Redesigning an antibody Fv against a ribbon-helix-helix protein

Our target was a ribbon-helix-helix domain-containing protein from Alphaproteobacteria.

Target sequence: MNVKRSLSLAGHRTSLALEPEFWTAAESLAGQRGQSLAAFVLDIDRTRGARNLASAVRVAVLADLTAPQRAVSSS

Starting heavy chain (HC) and light chain (LC), each numbered sequentially: VH: EVQLQQSGAELARPGASVKLSCKASGYTFTDFYIQWVKQRPGQGLEWIGAIDADTGKTRYIQNFKGKATLTADKSSSTAYMQLSSLASEDSAVYYCARKGPGPRNYGMAYWGQGTSVTVSS VL: DIVMTQSPASLSMAIGEKVTIRCITSTDIPNNLNWYQQKPGEPPKLLISEASKRQPGVPSRFSSSGYGTDFVFTIENMLSEDVADYYCLQIYRELRTFGGGTKLEIK

Predicted complex (target, then binder):
Amino acid sequence: MNVKRSLSLAGHRTSLALEPEFWTAAESLAGQRGQSLAAFVLDIDRTRGARNLASAVRVAVLADLTAPQRAVSSS
Amino acid sequence: EVQLQQSGAELARPGASVKLSCKASGYTFTDFYIQWVKQRPGQGLEWIGAIDADTGKTRYIQNFKGKATLTADKSSSTAYMQLSSLASEDSAVYYCARKGPGPRNYGMAYWGQGTSVTVSS
Amino acid sequence: DIVMTQSPASLSMAIGEKVTIRCITSTDIPNNLNWYQQKPGEPPKLLISEASKRQPGVPSRFSSSGYGTDFVFTIENMLSEDVADYYCLQIYRELRTFGGGTKLEIK
Repeated sequence: MNVKRSLSLAGHRTSLALEPEFWTAAESLAGQRGQSLAAFVLDIDRTRGARNLASAVRVAVLADLTAPQRAVSSS
Repeated sequence: EVQLQQSGAELARPGASVKLSCKASGYTFTDFYIQWVKQRPGQGLEWIGAIDADTGKTRYIQNFKGKATLTADKSSSTAYMQLSSLASEDSAVYYCARKGPGPRNYGMAYWGQGTSVTVSS
Repeated sequence: DIVMTQSPASLSMAIGEKVTIRCITSTDIPNNLNWYQQKPGEPPKLLISEASKRQPGVPSRFSSSGYGTDFVFTIENMLSEDVADYYCLQIYRELRTFGGGTKLEIK
């Protein structure tokens, strides 16, 4: 079930609904980056183009979770 | 430019508490965690914990649970760390820090100047 | 909490020699490792993030590699200004743990 939250993105209130598992993952990822959840979502909002914001956030969470596992040092 | 200005040196007795401050400027305070690091004289760095300046949510390494309490005041753009039940091992320099620019720079790149705490025994 | 084992604890090197410092983690942290330099009386300075990405202004003689649990930091041609303490830091998930540090001195 989706959970709706209101976020302040660059001074504007935006509603976003995600599954609880994705909210948890997004909060954890924002924390790993040392930034607020709102700042994390804002970064995604600014770069998502035409993609739905909820989808963009889910994809960003997925990409980050898989990128460190595939980002092997190759020098 | 991002600046973290820390409060001045503290001298305290064993068993007392002190509250250290870290005033942020040059960025939106609520966008980033403030992290705290301890360094005893001649010793290495120890990460204490972090606070989400937006929500007040905190994280602590196990050794500092019950010792350190992190808070933040959005109106003054200031983060605080209270150290309780002070003992000689709490004598150290304490730093606050923030992540660097860009969405993928996870490190602590901006540092305060440090606050020296001396616990007289 | 993730335990970081950094070695050696101290190292004396001649100018121009290669410096090698290692950091071993108690659990898999993919590339979530930073390296810091600290000179006396100063806060730490971030040199390398994501195990291998040099920060702006950091000379190319500094490098690092590693993935998972085993990480290596290298200075190819030591200069006198490289005398400092060096620390690894894991940043996996929301907690952080420093390595024990390496004191680097001129021989």

The structures and effects on binding described here are a prediction model's best guesses, and none was measured.

Trial 1. LC Tyr92Asn seemed to leave predicted affinity intact. The tyrosine, in CDR-L3, had no lasting contact with the target, and the asparagine only grazed target Gln32. Nearby, the LC Ile91 backbone picked up a hydrogen bond to Gln32, and HC Asp52 settled against target Ser36, but these brought no clear benefit. The starting design remained our template, the running best on which each new swap was made.

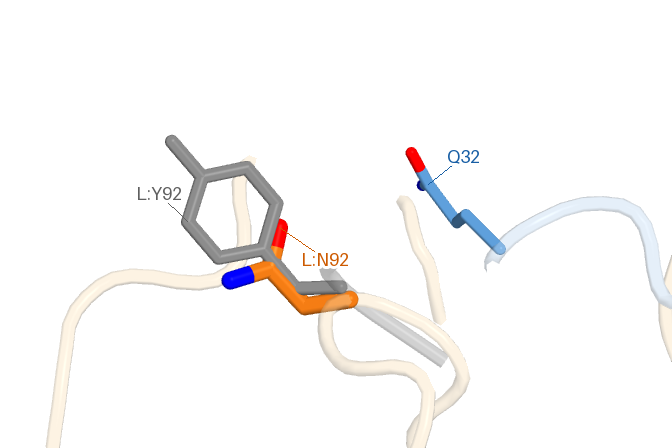
LC Tyr92Asn near target Gln32, with the old side chain in gray, the new one in orange and the target in blue. Throughout, dashed lines are the polar contacts of just the one model drawn; the discussion ignores those that don't recur across predictions.

Trial 2. We checked HC Tyr106Trp in silico, and it looked like an upgrade. This CDR-H3 tyrosine had rested on target Arg33. Tryptophan kept that contact and also reached the neighboring Gln32 in the same helix, while LC Tyr67, a framework residue, gained a contact with target Arg70. Glutamine and arginine have long side chains that can lie against an aromatic face, so the broader ring probably covered them better. This design became the template.

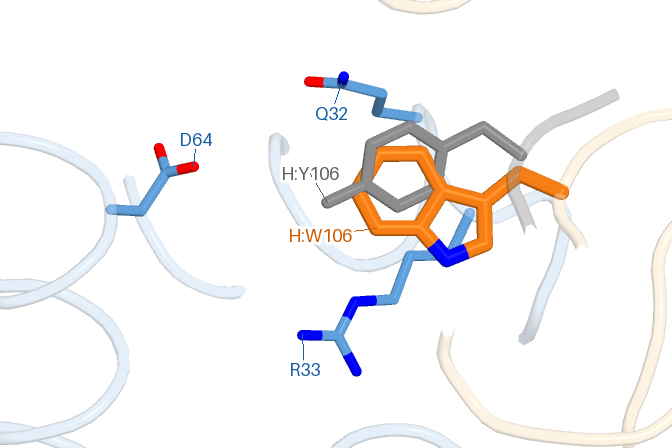
HC Tyr106Trp with target Gln32, Arg33 and Asp64.

Trial 3. HC Pro103Gly was expected to weaken binding severely. The proline had only brushed target Arg33, yet with glycine there the model could no longer place the antibody with confidence. So slight a contact does not explain the loss. Proline restricts the backbone and glycine frees it, so the swap may have loosened CDR-H3, the loop that presents Trp106. We kept the proline.

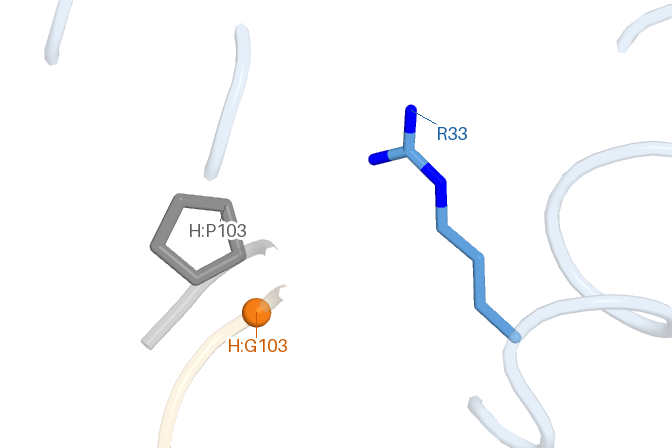
HC Pro103Gly beside target Arg33.

Trial 4. HC Asp54Arg and LC Arg93Gly were evaluated together, and the computed call was strongly unfavorable. Asp54, in CDR-H2, had lain against target Ser36, and Arg93, in CDR-L3, had just touched target Gln32. The variant gave no reliable binding arrangement, so there were no new contacts to inspect. One swap reversed a charge and added bulk, while the other removed a side chain. Either could have been responsible, and neither was kept.

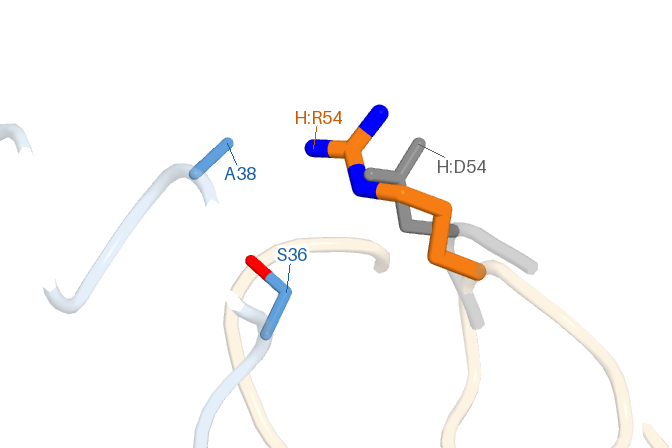
HC Asp54Arg with target Ser36 and Ala38.

Trial 5. HC Pro103Leu with LC Arg96Val seemed to diminish predicted affinity sharply, and the placement of the antibody was again uncertain. Pro103 had made only its glancing contact with target Arg33, but Arg96 in CDR-L3 had hydrogen-bonded to the backbone of target Gln32, which a valine side chain cannot do. Both replacements of Pro103 had now fared badly, consistent with a role in shaping the loop, although the LC swap could also account for this result. The template stood.

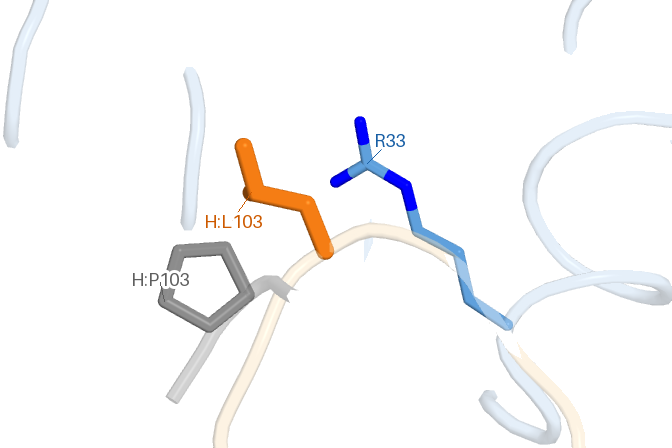
HC Pro103Leu near target Arg33, with the variant laid onto the earlier design's pose.

Trial 6. We checked HC Phe32Trp with LC Asp28Ala in silico, and the pair looked like a major downgrade. Phe32, in CDR-H1, had sat against target Gln35, while Asp28, in CDR-L1, had been only marginally in contact with target Gln69. No trustworthy complex emerged. The larger ring may have been a poor fit beside Gln35, but we could not separate that from the loss of the aspartate. Both swaps were dropped.

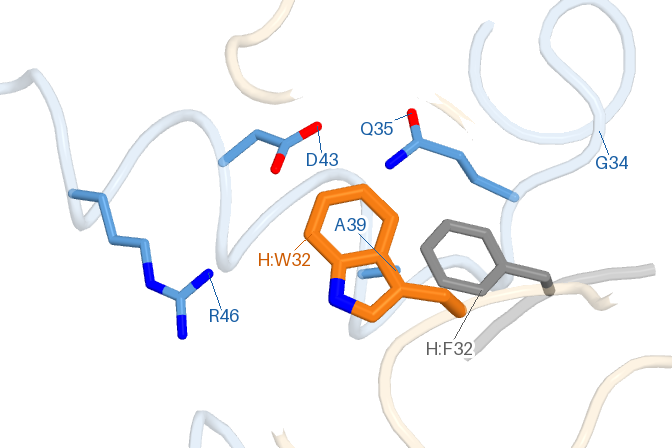
HC Phe32Trp with target Gly34, Gln35, Ala39, Asp43 and Arg46.

Trial 7. HC Asp54Leu with LC Asp28Asn was expected to weaken binding greatly. These aspartates had bordered target Ser36 and Gln69, respectively, and without them the model found no convincing fit. Asp54 had now been replaced in two poor variants, which might mean that a small polar residue suits the spot beside Ser36. But the same could be said of LC Asp28, and neither had been changed alone. We stayed with the template.

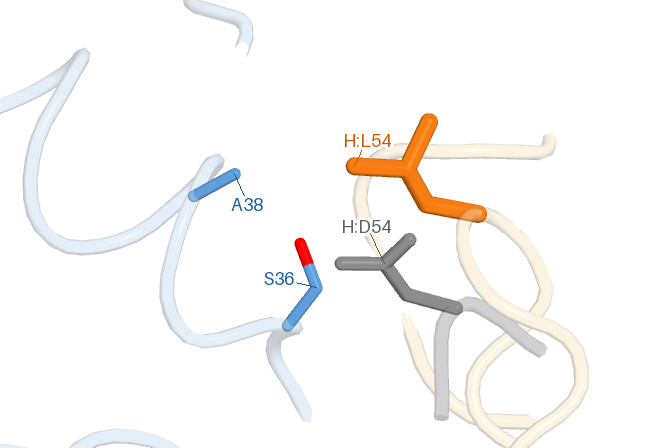
HC Asp54Leu with target Ser36 and Ala38.

Trial 8. HC Lys99Arg and LC Pro30Arg were evaluated as a pair, and the computed call was strongly favorable. Lys99, in CDR-H3, had leaned on target Arg33 and Gly34. Arginine kept the Gly34 contact and hydrogen-bonded to the Arg33 backbone. In CDR-L1, Pro30 had rested on target Gln69, whereas Arg30 reached target Asp64, forming a salt bridge and a hydrogen bond to its backbone. LC Arg93 also paired with Asp64.

Arg33 and Asp64 both lie near the ends of helices, where backbone carbonyls are often free to accept hydrogen bonds, and arginine is a long-reaching donor. That may be why the pair worked, though we could not divide the credit. Both swaps entered the template.

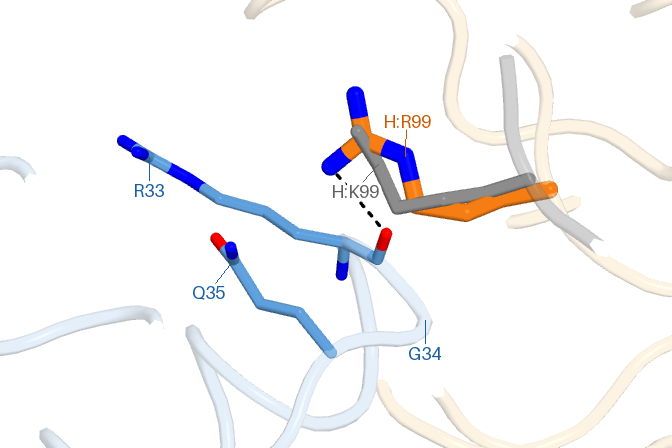
HC Lys99Arg with target Arg33, Gly34 and Gln35.

Trial 9. HC Arg99Asn seemed to diminish affinity greatly in the prediction. Asparagine still hydrogen-bonded to the backbone of target Arg33, but it lost the contact with Gly34. Elsewhere, HC Trp106 came off target Gln32, HC Lys57 lost its salt bridge to target Glu27, and LC Tyr67 lost a hydrogen bond to the target Pro68 backbone. The bond to Arg33 was evidently not enough. The length or positive charge shared by lysine and arginine probably mattered too, and Arg99 stayed.

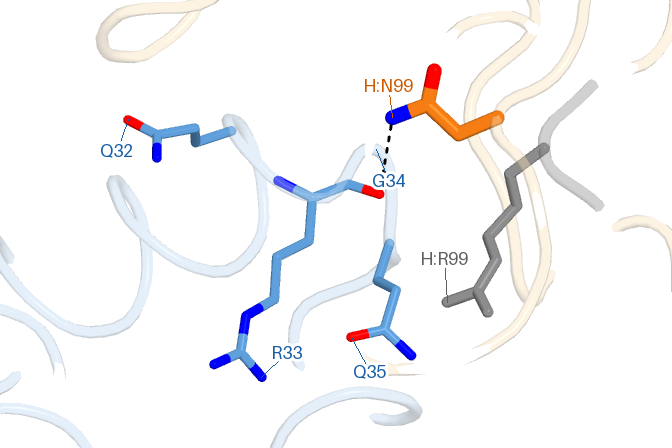
HC Arg99Asn with target Gln32, Arg33, Gly34 and Gln35.

Trial 10. We checked HC Asp52Gln with LC Asp28Thr in silico, and it looked like a wash. Gln52, in CDR-H2, lay against target Ser36 as the aspartate had. Thr28 kept the contact with target Gln69 and added a hydrogen bond to its backbone, and LC Arg30 met target Ala67. On the other side of the ledger, HC Thr30 and Asp54 lost their contacts with Ser36, and the salt bridge from HC Lys57 to target Glu27 opened. Gains and losses may have canceled, and the template was unchanged.

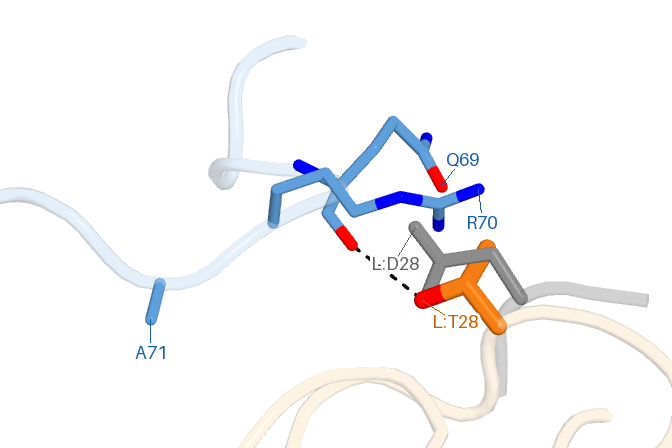
LC Asp28Thr with target Gln69, Arg70 and Ala71.

Trial 11. LC Asp28Glu was expected to leave binding as it was. The longer side chain kept the negative charge, but the contact with target Gln69 faded to a light touch. Taken with the threonine result, this suggested that position 28 was fairly permissive, at least on this template. We retained the aspartate.

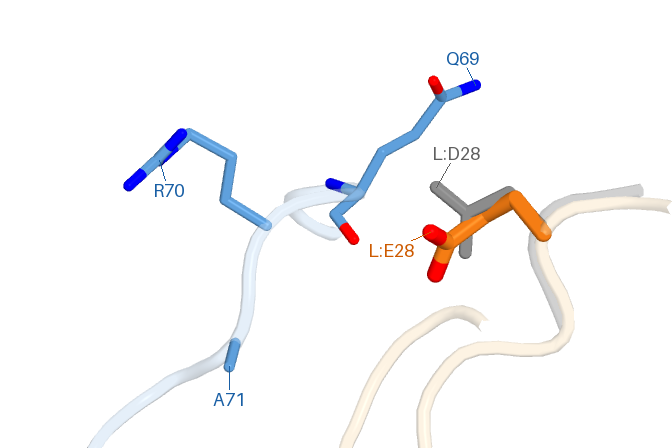
LC Asp28Glu with target Gln69, Arg70 and Ala71.

Trial 12. HC Thr30Leu was evaluated for its effect on binding, and the computed call was neutral. This CDR-H1 threonine had hydrogen-bonded through its backbone to target Ser36, which the leucine merely skimmed. The salt bridge from HC Lys57 to target Glu27 also went, as did a backbone hydrogen bond from LC Arg93 to target Gln32. These bonds appeared dispensable, but the leucine offered no advantage and was not adopted.

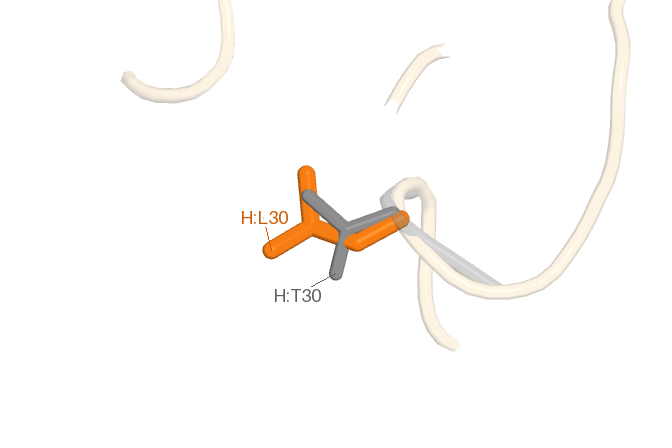
HC Thr30Leu, with no target residue close enough to be drawn.

Trial 13. HC Tyr33Pro seemed to cut predicted affinity drastically. In CDR-H1, the tyrosine had covered target Gly31, Gly34 and Gln35, where a helix gives way to a loop, and had made a backbone-to-backbone hydrogen bond with Gly34. Proline still touched Gly34 and Gln35, but lost both that bond and the Gly31 contact. HC Phe32 also left Gln35, HC Asp54 left Ser36, and LC Arg30 lost its salt bridge to Asp64, with only a new contact between LC Arg96 and Gln32 in return.

Glycines leave the target's backbone exposed for a flat ring to lie on. Proline has neither an aromatic ring nor a backbone NH, which likely explains the loss. Tyr33 stayed.

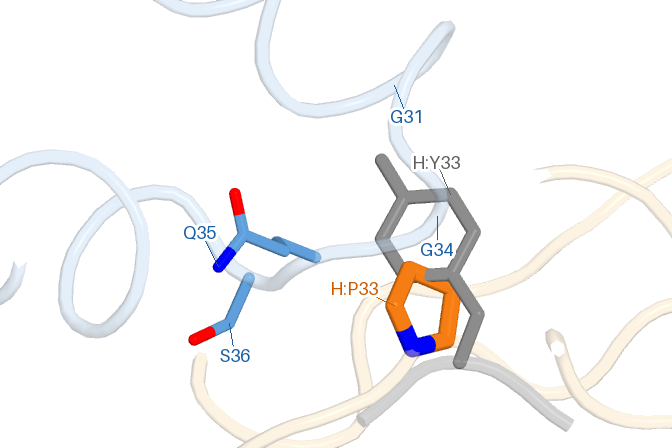
HC Tyr33Pro with target Gly31, Gly34, Gln35 and Ser36.

Trial 14. We checked LC Tyr92Phe in silico, and it looked about even with the template. The tyrosine had grazed target Gln32 and Gln69, and without the hydroxyl only the Gln32 touch remained. LC Arg93 lost its bonds to target Gln32 and Asp64, and LC Glu94 came off target Gly31, at no clear cost. As with asparagine earlier, position 92 appeared to contribute little, and we left it as tyrosine.

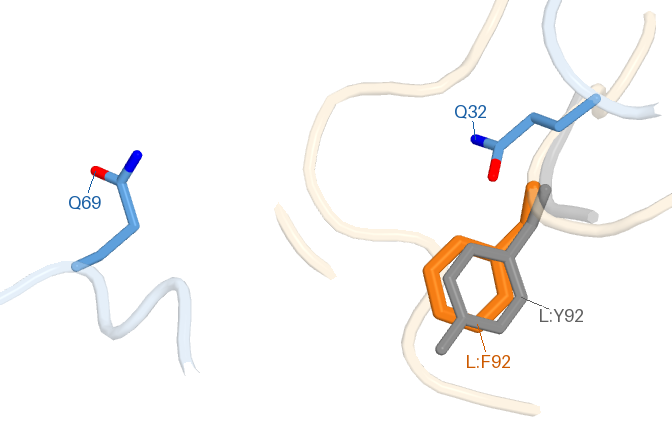
LC Tyr92Phe with target Gln32 and Gln69.

Trial 15. HC Lys57Arg was expected to improve binding. The CDR-H2 lysine had formed a salt bridge with target Glu27, whereas the arginine simply lay against that residue. HC Asp52 gained a hydrogen bond to the backbone of target Leu37. Meanwhile, HC Asp54 lost its contact with Ser36, and hydrogen bonds from LC Asn32 to target Gln32 and from LC Tyr67 to the Pro68 backbone disappeared. Arginine may have seated CDR-H2 a little better, but the contacts do not clearly explain the gain. This became the template.

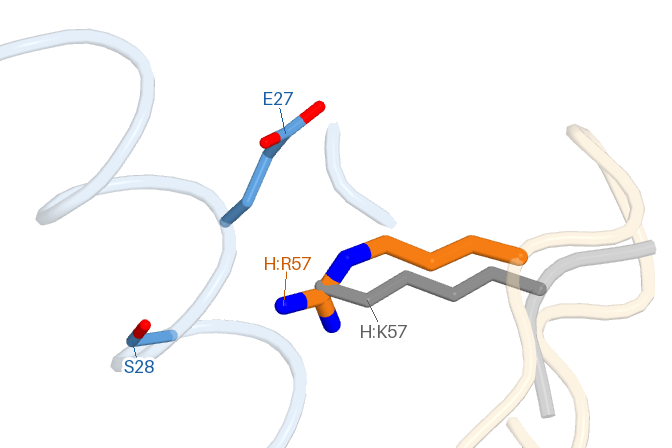
HC Lys57Arg with target Glu27 and Ser28.

Trial 16. LC Arg93Asn was evaluated, and the computed call was neutral. Both residues made only slight contact with target Gln32. HC Arg57 gained a hydrogen bond to the backbone of target Glu27, and LC Arg96 moved against Gln32, without a clear payoff. Position 93 evidently did not need a positive charge in this template, but with nothing gained we kept the arginine.

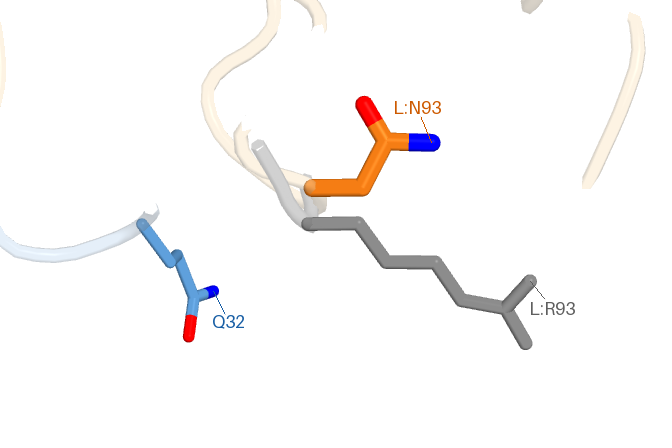
LC Arg93Asn beside target Gln32.

The best design overall came from trial 15 and carried HC Lys57Arg, Lys99Arg and Tyr106Trp, together with LC Pro30Arg. It was predicted to bind far better than the starting antibody, with a confidently modelled interface.

Final sequences: VH: EVQLQQSGAELARPGASVKLSCKASGYTFTDFYIQWVKQRPGQGLEWIGAIDADTGRTRYIQNFKGKATLTADKSSSTAYMQLSSLASEDSAVYYCARRGPGPRNWGMAYWGQGTSVTVSS VL: DIVMTQSPASLSMAIGEKVTIRCITSTDIRNNLNWYQQKPGEPPKLLISEASKRQPGVPSRFSSSGYGTDFVFTIENMLSEDVADYYCLQIYRELRTFGGGTKLEIK

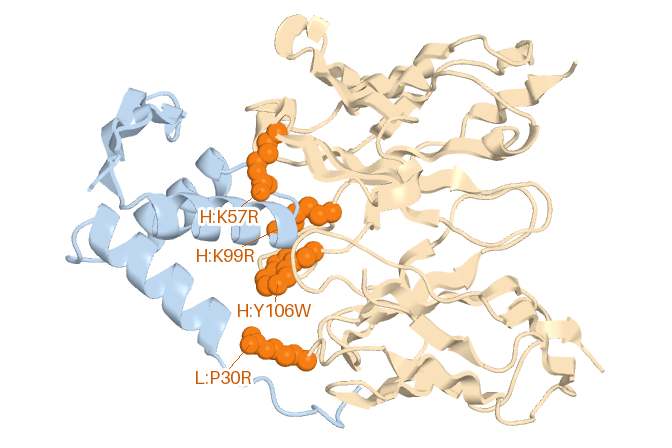
The whole final complex, with the target in pale blue, the binder in pale orange and the side chains that differ from the start as orange spheres.

So what did this target want? The predictions favored a binder built around the helix end and loop running from target Gly31 to Ser36. They favored aromatic rings there, with HC Tyr33 over the glycines and Gln35, HC Phe32 beside Gln35, and tryptophan over tyrosine at HC 106, against Gln32 and Arg33. They also favored long, positively charged donors to the target's backbone, with HC Arg99 at Arg33 and LC Arg96 at Gln32, although Arg96, like Phe32, was never changed alone. The backbones of HC Asp31, HC Tyr33 and LC Ile91 added further hydrogen bonds to this stretch.

Around that center, arginine was preferred to lysine at HC 57, beside target Glu27. HC Asp52 met target Ser36 and Leu37, LC Glu94 met Ser28 and Gly31, and LC Tyr67 lay against Arg70 and Ala71. LC Arg30 arrived in a strongly favored pair, but its salt bridge to Asp64 was not among the final contacts, so its own value remained uncertain. LC 28, 92 and 93 and HC 30 each tolerated some change without benefit.

The predictions argued against proline at HC 33, a short neutral side chain such as asparagine at HC 99, and giving up HC Pro103, however little it touched the target. More tentatively, they also argued against a bulky replacement for HC Asp54.